Editing an antibody Fv against a streptococcal replication initiation protein

The target is a Streptococcus protein annotated as containing the N-terminal domain of a rolling circle replication initiator, and the sequence used here may be just one domain of it. The antibody site is mostly helical, with adjoining loops, and mixes charged and nonpolar side chains.

Target sequence: MDNSVMLDYLAVTIKCLAPDDVIEKILILPKDKFVLNEWGINKYQRHYAFSEIKVNFNKDWESKMGVFIELRGQGCRQYEEYMKSNVNNWVTLMKRISECHSNFTRLDIANDIFDDSLSVPLIYSYCKKQKDTMRGAVERLEKLINNKN

Starting Fv: VH: EVQLQESGPSLVKPSQTLSLTCSVTGDLVKDQFWSWIRKFPGNKLEYMGYINPNGKTSYHPSLKSRISITRDTSKNQYYLQLNSVTTEDTATYYCASWLGSVWGAGTTVTVSS VL: DIVLTQSPATLSVTPGDSVSLSCRASQSIGKRLHWYQQKSHESPRLLIKYASVLMSGIPSRFSGSGSGTDFTLSINSVETEDFGMYFCQQLKTDPYTFGGGTKLEIK

A model of the two together, with the target as the first chain:
């Protein structure tokens, strides 16, 4: 497995891409697997859903709230299963997000075995580069890195 | 840090195929989007296309009949082929990261007899 | 294709002047616009992503504004190292087209 780290939660807003492009260019997922629901989650008006993977947005996403990716525990498991059969992993996802105009609101690392993984320091560096990244996400990653030292 | 370096011929005859290589260090070609961009005499930039992590491509419509972007993930390189070139294809060719944060040094290709 | 029109084509200034460079899109692109600088014999350098987000390492005298169709790159108190070409690029739809450029030169 190219990625030895697991996530329990990922919440990130992409401010620079349309919802279809977030699916295809950030998540690298086939758009035709997603169903558009005209009802929202977490104060959004609508979302694309592919089982537990949700991409949330408003009609006016570009001028206001952007496009919100939220992967809860089951969503993270689903995305990791997709990764096993594709050339994607958590580190490459975080790098693509970091090159976009984006901000992280939540990131939970599930794997307690991170001391031999380059993935956690790389994920930390990509999250830290985002100017609007929530302080709690950065502090959690710092604790994980320091506790293994 | 990511570094990109173009290589290939500096002179190509009309009707031939232009072939360029981009060598990538500091990242894996399999993991991200990678693009080709060219600058014509007169300082006009053209976004030629990109290749994504799944090996799928997107091309400028005016080039679709002549362009191919491919990669070799074992060599960590990606490639540009432009068929049936004319003098109007004379340009400096750049490889670049998808969103333009990293560019190669560029290679000038002249198409002439 | 989305067409980006940059004006002026050439801007001649004295160091210390403050300048504004314009980029106009043929349709609304929101804030999906990048600004690049290219000095002689160098590769383009990304200055500003997504209309207004200054890249790390770029001097604070550079700033970007606008959304929709009208965008501005501003340089407060031009320095001698700022002379060169400036390009905008739209990132709304493939192909991610560039503007025609503005040459910033010494008067």
């Amino acid at each position: 497995m190219d990625n030895s780290v697991m996530l329990d939660y990922l919440a990130v807003t992409i401010k620079c891409l349309a919802p279809d492009d977030v699916i295809e260019k950030i998540l690298i997922l086939p758009k035709d697997k997603f169903v558009l629901n005209e009802w929202g989650i977490n104060k959004y008006q609508r979302h694309y859903a592919f089982s537990e993977i949700k991409v949330n947005f408003n009609k006016d996403w570009e001028s206001k709230m952007g496009v919100f990716i939220e992967l809860r525990g089951q969503g993270c498991r689903q995305y990791e299963e997709y990764m096993k059969s594709n050339v994607n992993n958590w580190v490459t996802l975080m790098k693509r997000i970091s090159e976009c105009h984006s901000n992280f609101t939540r990131l939970d690392i599930a794997n307690d075995i991170f001391d031999d993984s380059l993935s956690v320091p790389l994920i930390y560096s990509y999250c830290k580069k985002q100017k609007d990244t929530m302080r709690g996400a950065v502090e959690r990653l710092e604790k994980l890195i320091n506790n293994k030292n | 840090e990511v570094q990109l370096q173009e290589s290939g011929p500096s002179l190509v005859k009309p009707s031939q195929t232009l072939s360029l290589t981009c060598s990538v260090t500091g990242d894996l070609v399999k993991d991200q989007f990678w693009s080709w961009i060219r600058k014509f005499p007169g300082n006009k930039l053209e976004y030629m296309g990109y290749i994504n992590p799944n090996g799928k491509t997107s091309y400028h419509p005016s080039l679709k009949s002549r362009i191919s972007i491919t990669r070799d993930t074992s060599k960590n390189q990606y490639y540009l082929q432009l068929n049936s070139v004319t003098t109007e294809d004379t340009a400096t060719y750049y490889c670049a990261s998808w969103l333009g944060s990293v560019w190669g040094a560029g290679t000038t290709v002249t198409v002439s007899s | 294709d989305i067409v980006l029109t940059q004006s002026p084509a050439t801007l001649s200034v004295t160091p210390g002047d403050s300048v504004s460079l314009s980029c106009r899109a043929s349709q609304s692109i929101g804030k999906r616009l990048h600004w690049y600088q290219q000095k002689s014999h160098e590769s383009p350098r990304l200055l500003i992503k997504y209309a207004s987000v200054l890249m790390s390492g770029i001097p604070s005298r550079f700033s970007g504004s606008g959304s929709g169709t009208d965008f501005t790159l501003s340089i407060n108190s031009v320095e001698t190292e700022d002379f060169g070409m400036y390009f905008c690029q739209q990132l709304k739809t493939d192909p991610y087209t560039f503007g025609g450029g503005t040459k910033l030169e010494i008067k």

Binder residues carry H: for the heavy chain or L: for the light chain, and target residues have no prefix. Numbering is sequential along each chain, not a standard antibody scheme. All structures here are predicted and all outcomes come from scoring their interfaces, with nothing confirmed by experiment.

At the start, the heavy chain lies against Leu17, Lys25, Ile28 and the stretch from Thr92 to Cys100. The light chain meets Cys16, Trp61, Cys100 and His101. Salt bridges join H:Asp27 to Lys95, L:Arg32 to Glu62 and L:Asp94 to Lys25. Each design is built on, and compared with, the top-ranked sequence at that point, called the parent.

Design 1. L:Lys92→Arg ranks lower than the starting Fv. The lysine, in CDR-L3, only brushes Asp21, whereas the arginine forms a salt bridge with Glu62, and L:Arg32 gains hydrogen bonds to the backbone of Lys15 and Cys16. These gains do not explain the decline, though Glu62 already has an arginine partner and may benefit little from another. The edit is dropped.

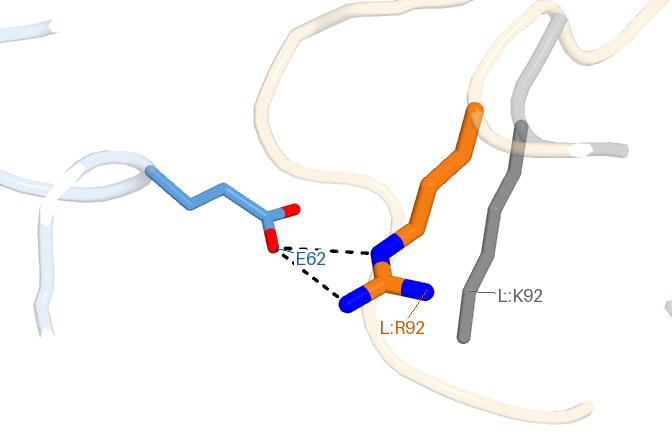
L:Lys92→Arg beside Glu62, with the old side chain in gray, the new one in orange and target residues in blue. Dashes in these pictures mark polar contacts in a single prediction; a bond that most other predictions lack is treated as absent in the text.

Design 2. H:Asn54→Leu is superior by the score. In CDR-H2, the asparagine makes only glancing contact with Ile28 and Asn86, while leucine settles against both. A nonpolar side chain of similar size probably suits the neighborhood of Ile28 because it can be buried without stranding a polar amide. This design becomes the parent.

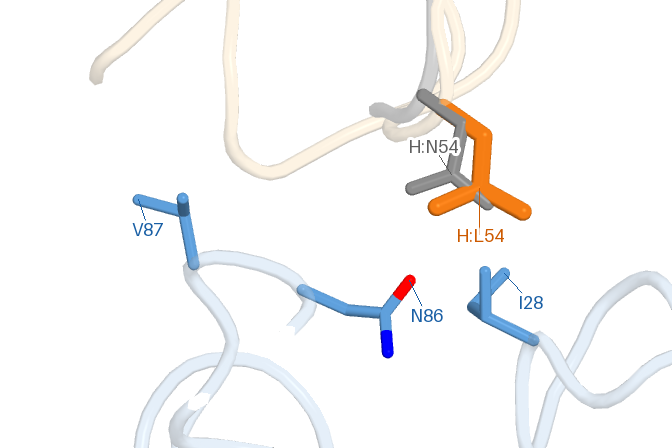
H:Asn54→Leu with Ile28, Asn86 and Val87.

Design 3. With H:Asp31→Asn + L:Tyr50→Phe, the design ranks higher. H:Asn31 in CDR-H1 does what the aspartate did, resting on Thr92 and making a backbone hydrogen bond with Arg96. In CDR-L2, removing the tyrosine hydroxyl gives up contact with Lys15, including a hydrogen bond to its backbone, and the ring now lies against Cys100 as well as Cys16 and His101. A plain aromatic ring may suit the cysteines, but neither edit can be credited separately. Both are carried forward.

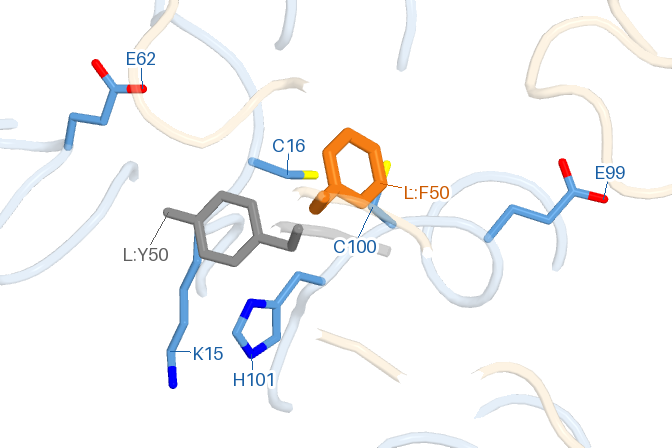
L:Tyr50→Phe among Lys15, Cys16, Glu99, Cys100 and His101.

Design 4. L:Phe50→Leu is far inferior by the score. Leucine keeps Cys16 and His101 but no longer reaches Cys100. Elsewhere, H:Trp98 gains contact with Leu17, while L:Lys31 loses its backbone hydrogen bond with Glu62 and L:Lys49 loses its bond to the Glu99 backbone. Nonpolar character alone seems insufficient here, and the broad, flat ring probably fills the space better. The parent stays.

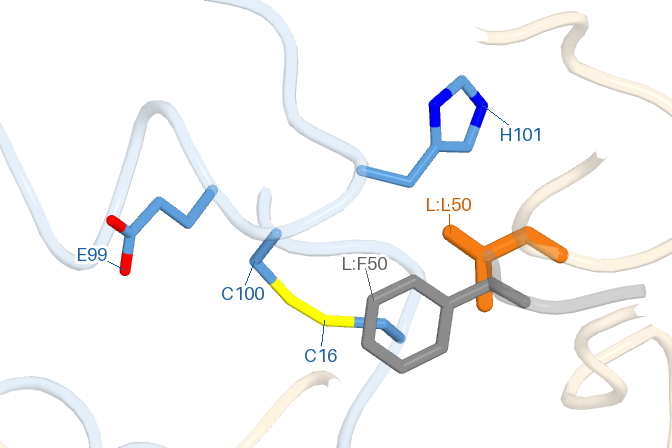
L:Phe50→Leu with Cys16, Glu99, Cys100 and His101.

Design 5. The pair H:Lys30→Glu + L:Pro95→Asp ranks above the parent. H:Glu30 in CDR-H1 leans on Val87 just as the lysine did, and position L:95 in CDR-L3 has no consistent target contact before or after. L:Arg32 slips away from Cys16. The contacts leave the gain unexplained. Both edits make the binder more negative, which might suit a site containing Lys25, Lys95 and Arg96, but their shares cannot be separated. Both enter the parent.

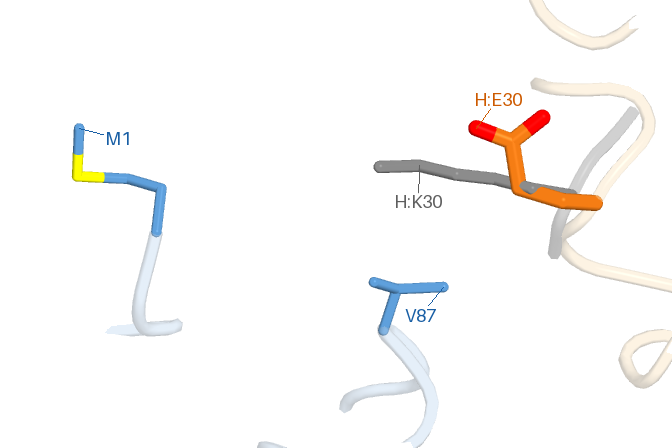
H:Lys30→Glu with Met1 and Val87.

Design 6. L:Arg32→Lys ranks much lower. In CDR-L1, the arginine both pairs with Glu62 and lies against Trp61. Lysine preserves the salt bridge but leaves the tryptophan, and the backbone hydrogen bond between L:Lys31 and Glu62 disappears. Charge is apparently only part of the job, since arginine's flat guanidinium group also offers an aromatic ring a surface that lysine's small amino group cannot. Arginine is retained.

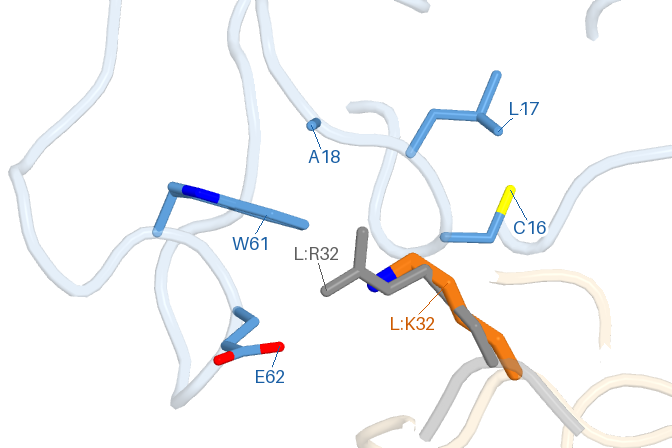
L:Arg32→Lys with Cys16, Leu17, Ala18, Trp61 and Glu62.

Design 7. H:Leu99→Val + L:Tyr96→Asn falls far below the parent. Beforehand, H:Leu99 in CDR-H3 rests against Glu99, and L:Tyr96 in CDR-L3 hydrogen-bonds to Lys25. The edited Fv cannot be placed reliably on the target, so its contacts are unknown. Both replacements are shorter and might fail to reach their partners, but either could be responsible. Neither is kept.

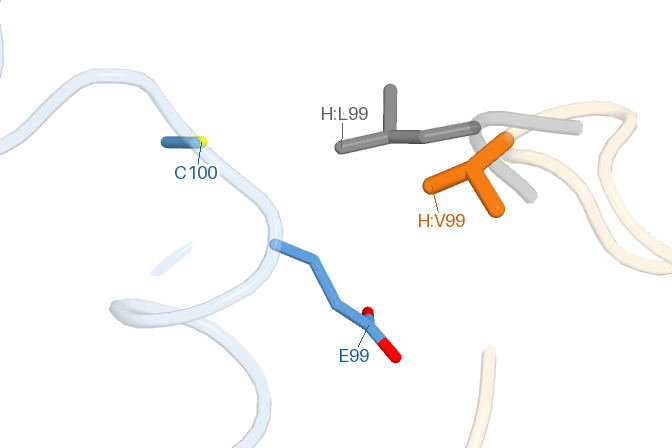
Position H:99, edited from Leu to Val, with Glu99 and Cys100.

Design 8. By the score, H:Tyr50→Gln + L:Gly30→Asn is greatly inferior. Position H:50 in CDR-H2 only skims Lys25 with either residue. In CDR-L1, the glycine has slight contact with Glu62, while asparagine presses against it and hydrogen-bonds to its backbone. However, L:Lys31 loses its bond with Glu62, L:Arg32 leaves Trp61 and L:Val53 leaves His101. The added side chain may displace the loop, although the heavy-chain edit could also contribute. Both edits are discarded.

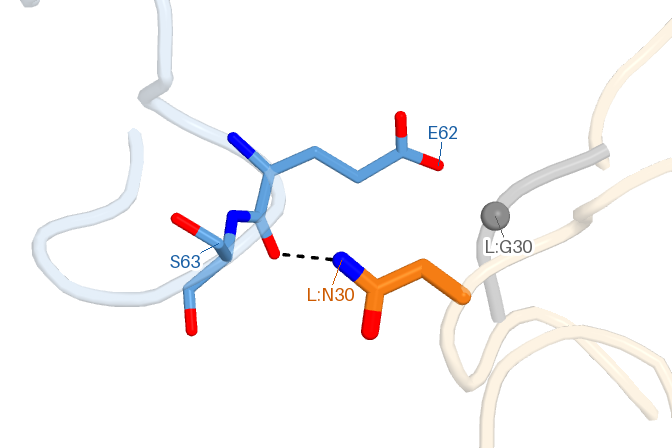
L:Gly30→Asn beside Glu62 and Ser63.

Design 9. H:Leu54→Gly + L:Arg32→Thr ranks lower. Glycine gives up the contacts with Ile28 and Asn86 and merely grazes Val87. Threonine loses both Trp61 and the Glu62 salt bridge, leaving a faint contact with Cys16, and the L:Lys31 hydrogen bond goes too. Each edit removes a side chain that earlier designs favored. The contacts do not explain why the penalty is milder than for lysine alone at L:32. The parent is unchanged.

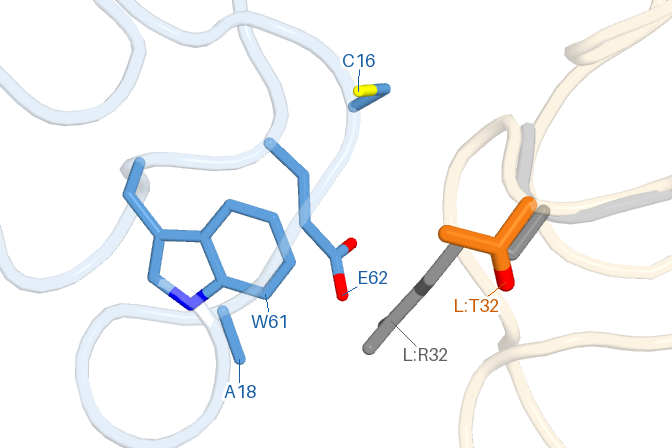
L:Arg32→Thr with Cys16, Ala18, Trp61 and Glu62.

Design 10. L:Asp94→Arg is inferior by a wide margin. The aspartate in CDR-L3 forms a salt bridge with Lys25 while sitting close to the like charge of Asp21. Arginine could in principle pair with Asp21, but the prediction yields no dependable binding mode. The likely cause is that a bulky positive group now faces Lys25 in place of its acidic partner. Aspartate stays.

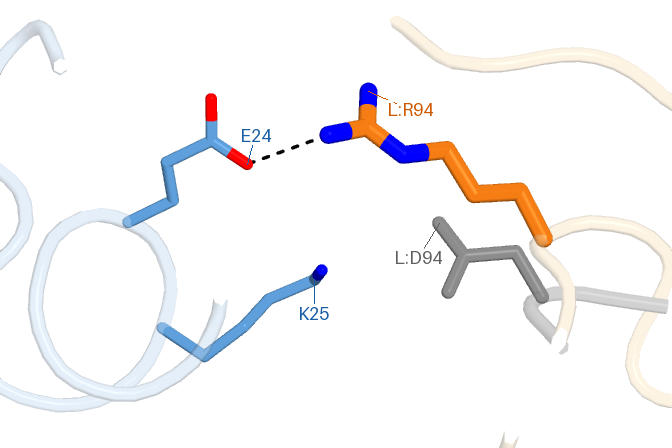
Position L:94, edited from Asp to Arg, with Glu24 and Lys25.

Design 11. L:Phe50→Leu, now made on the parent from design 5, ranks lower. Phenylalanine here touches Cys16 and Cys100, whereas leucine touches Cys16 and His101. The drop is smaller than in design 4, and no other contacts are lost. Leucine misses Cys100 in both backgrounds, which supports the idea that the ring spans the cysteines better. The edit is not kept.

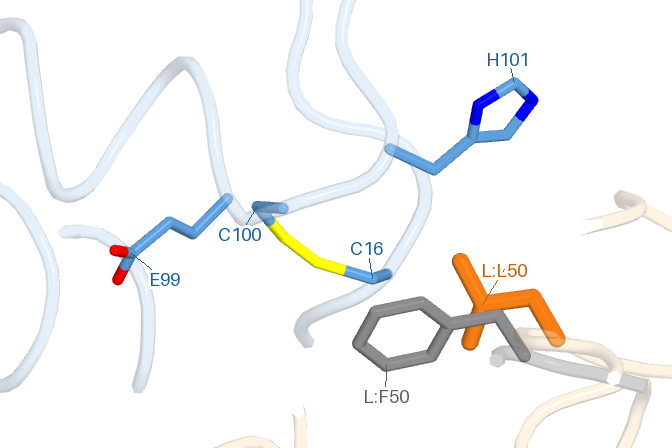
L:Phe50→Leu shown against Cys16, Glu99, Cys100 and His101.

Design 12. For H:Phe33→Tyr + H:Leu99→Tyr, the rank is much lower. H:Phe33 in CDR-H1 nestles against Lys25 and Ile28. Tyrosine instead hydrogen-bonds to the Lys25 backbone and lies against Arg96, giving up Ile28. H:Tyr99 contacts Glu99 as the leucine did. Elsewhere, H:Asn31 loses its backbone hydrogen bond with Arg96, and L:Arg32 trades Trp61 for Cys16. Extra bulk at either position may shift the whole Fv, at a cost the new hydrogen bond does not repay. Neither edit is carried forward.

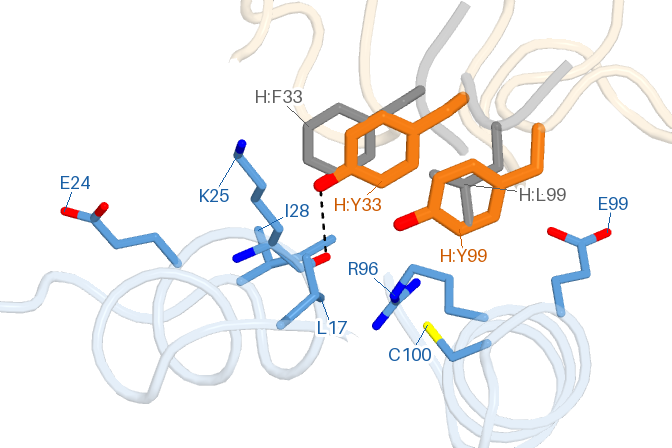
H:Phe33→Tyr + H:Leu99→Tyr with Lys25, Ile28, Arg96, Glu99 and neighboring target residues.

Design 13. L:Ile29→Phe is about level with the parent. Both side chains have only marginal contact with Glu62. This CDR-L1 position probably serves the loop's own structure more than the interface, so a larger nonpolar residue adds little. Isoleucine remains.

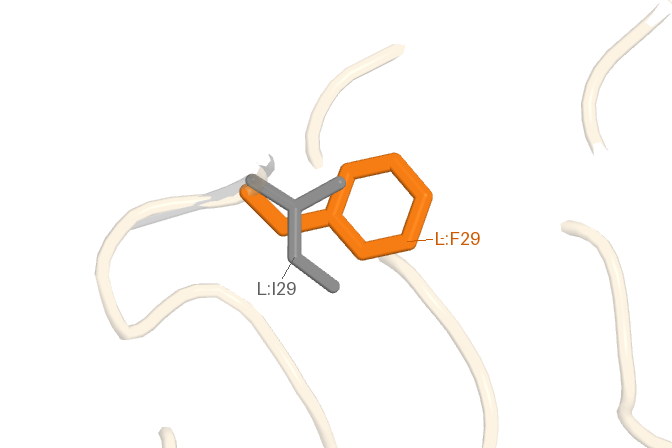
L:Ile29→Phe, with no target residue near enough to be drawn.

Design 14. H:Asp27→Tyr + L:Phe50→Leu ranks far lower. In CDR-H1, tyrosine lies against Lys95 but cannot replace the aspartate's salt bridge. L:Leu50 again exchanges Cys100 for His101, and L:Arg32 regains Cys16. Because the leucine edit alone costs less on this same parent, losing the charge pair with Lys95 probably adds to the penalty. Both edits are dropped.

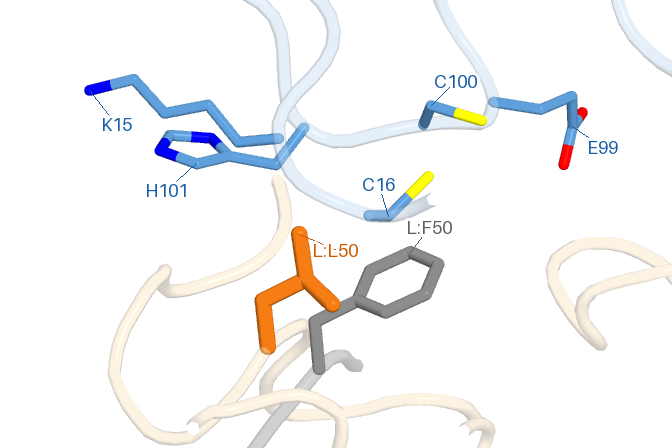
L:Phe50→Leu with Lys15, Cys16, Glu99, Cys100 and His101.

Design 15. H:Tyr50→Ile + L:Phe50→Arg is far inferior by the score. In the parent, H:Tyr50 lies at the fringe of Lys25 and L:Phe50 covers Cys16 and Cys100. No trustworthy arrangement emerges for the edited complex. A charged group may be poorly suited to the cysteine patch, but H:Tyr50 could also matter, as both designs that replace it fall sharply. The parent stands.

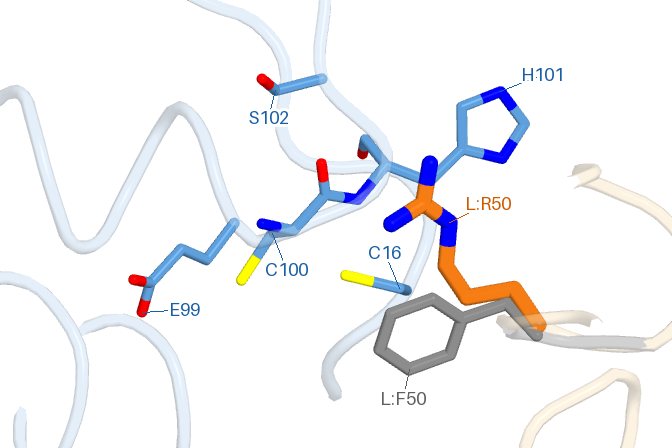
L:Phe50→Arg laid onto the parent's pose, with Cys16, Glu99, Cys100, His101 and Ser102.

The best overall is design 5, which carries H:Lys30→Glu + H:Asp31→Asn + H:Asn54→Leu + L:Tyr50→Phe + L:Pro95→Asp. It ranks far higher than the starting Fv, and its predicted interface has moderate confidence.

Final Fv: VH: EVQLQESGPSLVKPSQTLSLTCSVTGDLVENQFWSWIRKFPGNKLEYMGYINPLGKTSYHPSLKSRISITRDTSKNQYYLQLNSVTTEDTATYYCASWLGSVWGAGTTVTVSS VL: DIVLTQSPATLSVTPGDSVSLSCRASQSIGKRLHWYQQKSHESPRLLIKFASVLMSGIPSRFSGSGSGTDFTLSINSVETEDFGMYFCQQLKTDDYTFGGGTKLEIK

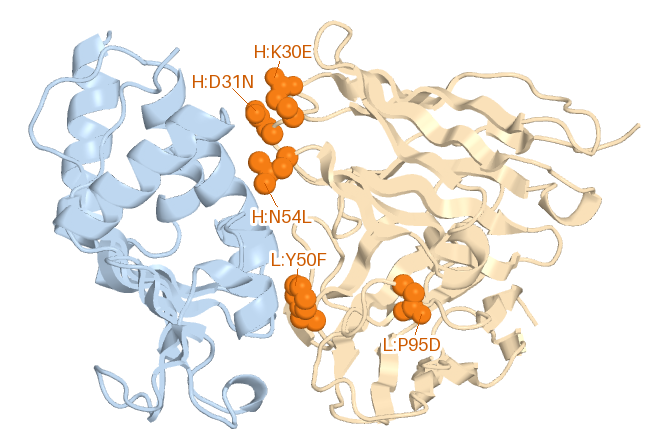
The whole final complex, with the target in pale blue, the binder in pale orange and side chains that differ from the start as orange spheres.

For this target, the predictions favor well-fitted nonpolar side chains at two patches: leucine at H:54 against Ile28 and Asn86, and phenylalanine at L:50 across Cys16 and Cys100. They also favor arginine at L:32, where it serves both Trp61 and Glu62, an acid at L:94 for Lys25, and probably an acid at H:27 for Lys95. H:Phe33, H:Leu99, L:Tyr96, L:Gly30 and H:Tyr50 look worth keeping, although each was changed only alongside another edit. Likewise, H:Glu30, H:Asn31 and L:Asp95 are supported only as members of pairs.

The predictions disfavor leucine in place of the L:50 ring, shorter side chains at L:32 and a positive charge at L:94. They also caution against chasing extra salt bridges or hydrogen bonds around Glu62, where designs that added them ranked lower than those that left the existing CDR-L1 contacts alone.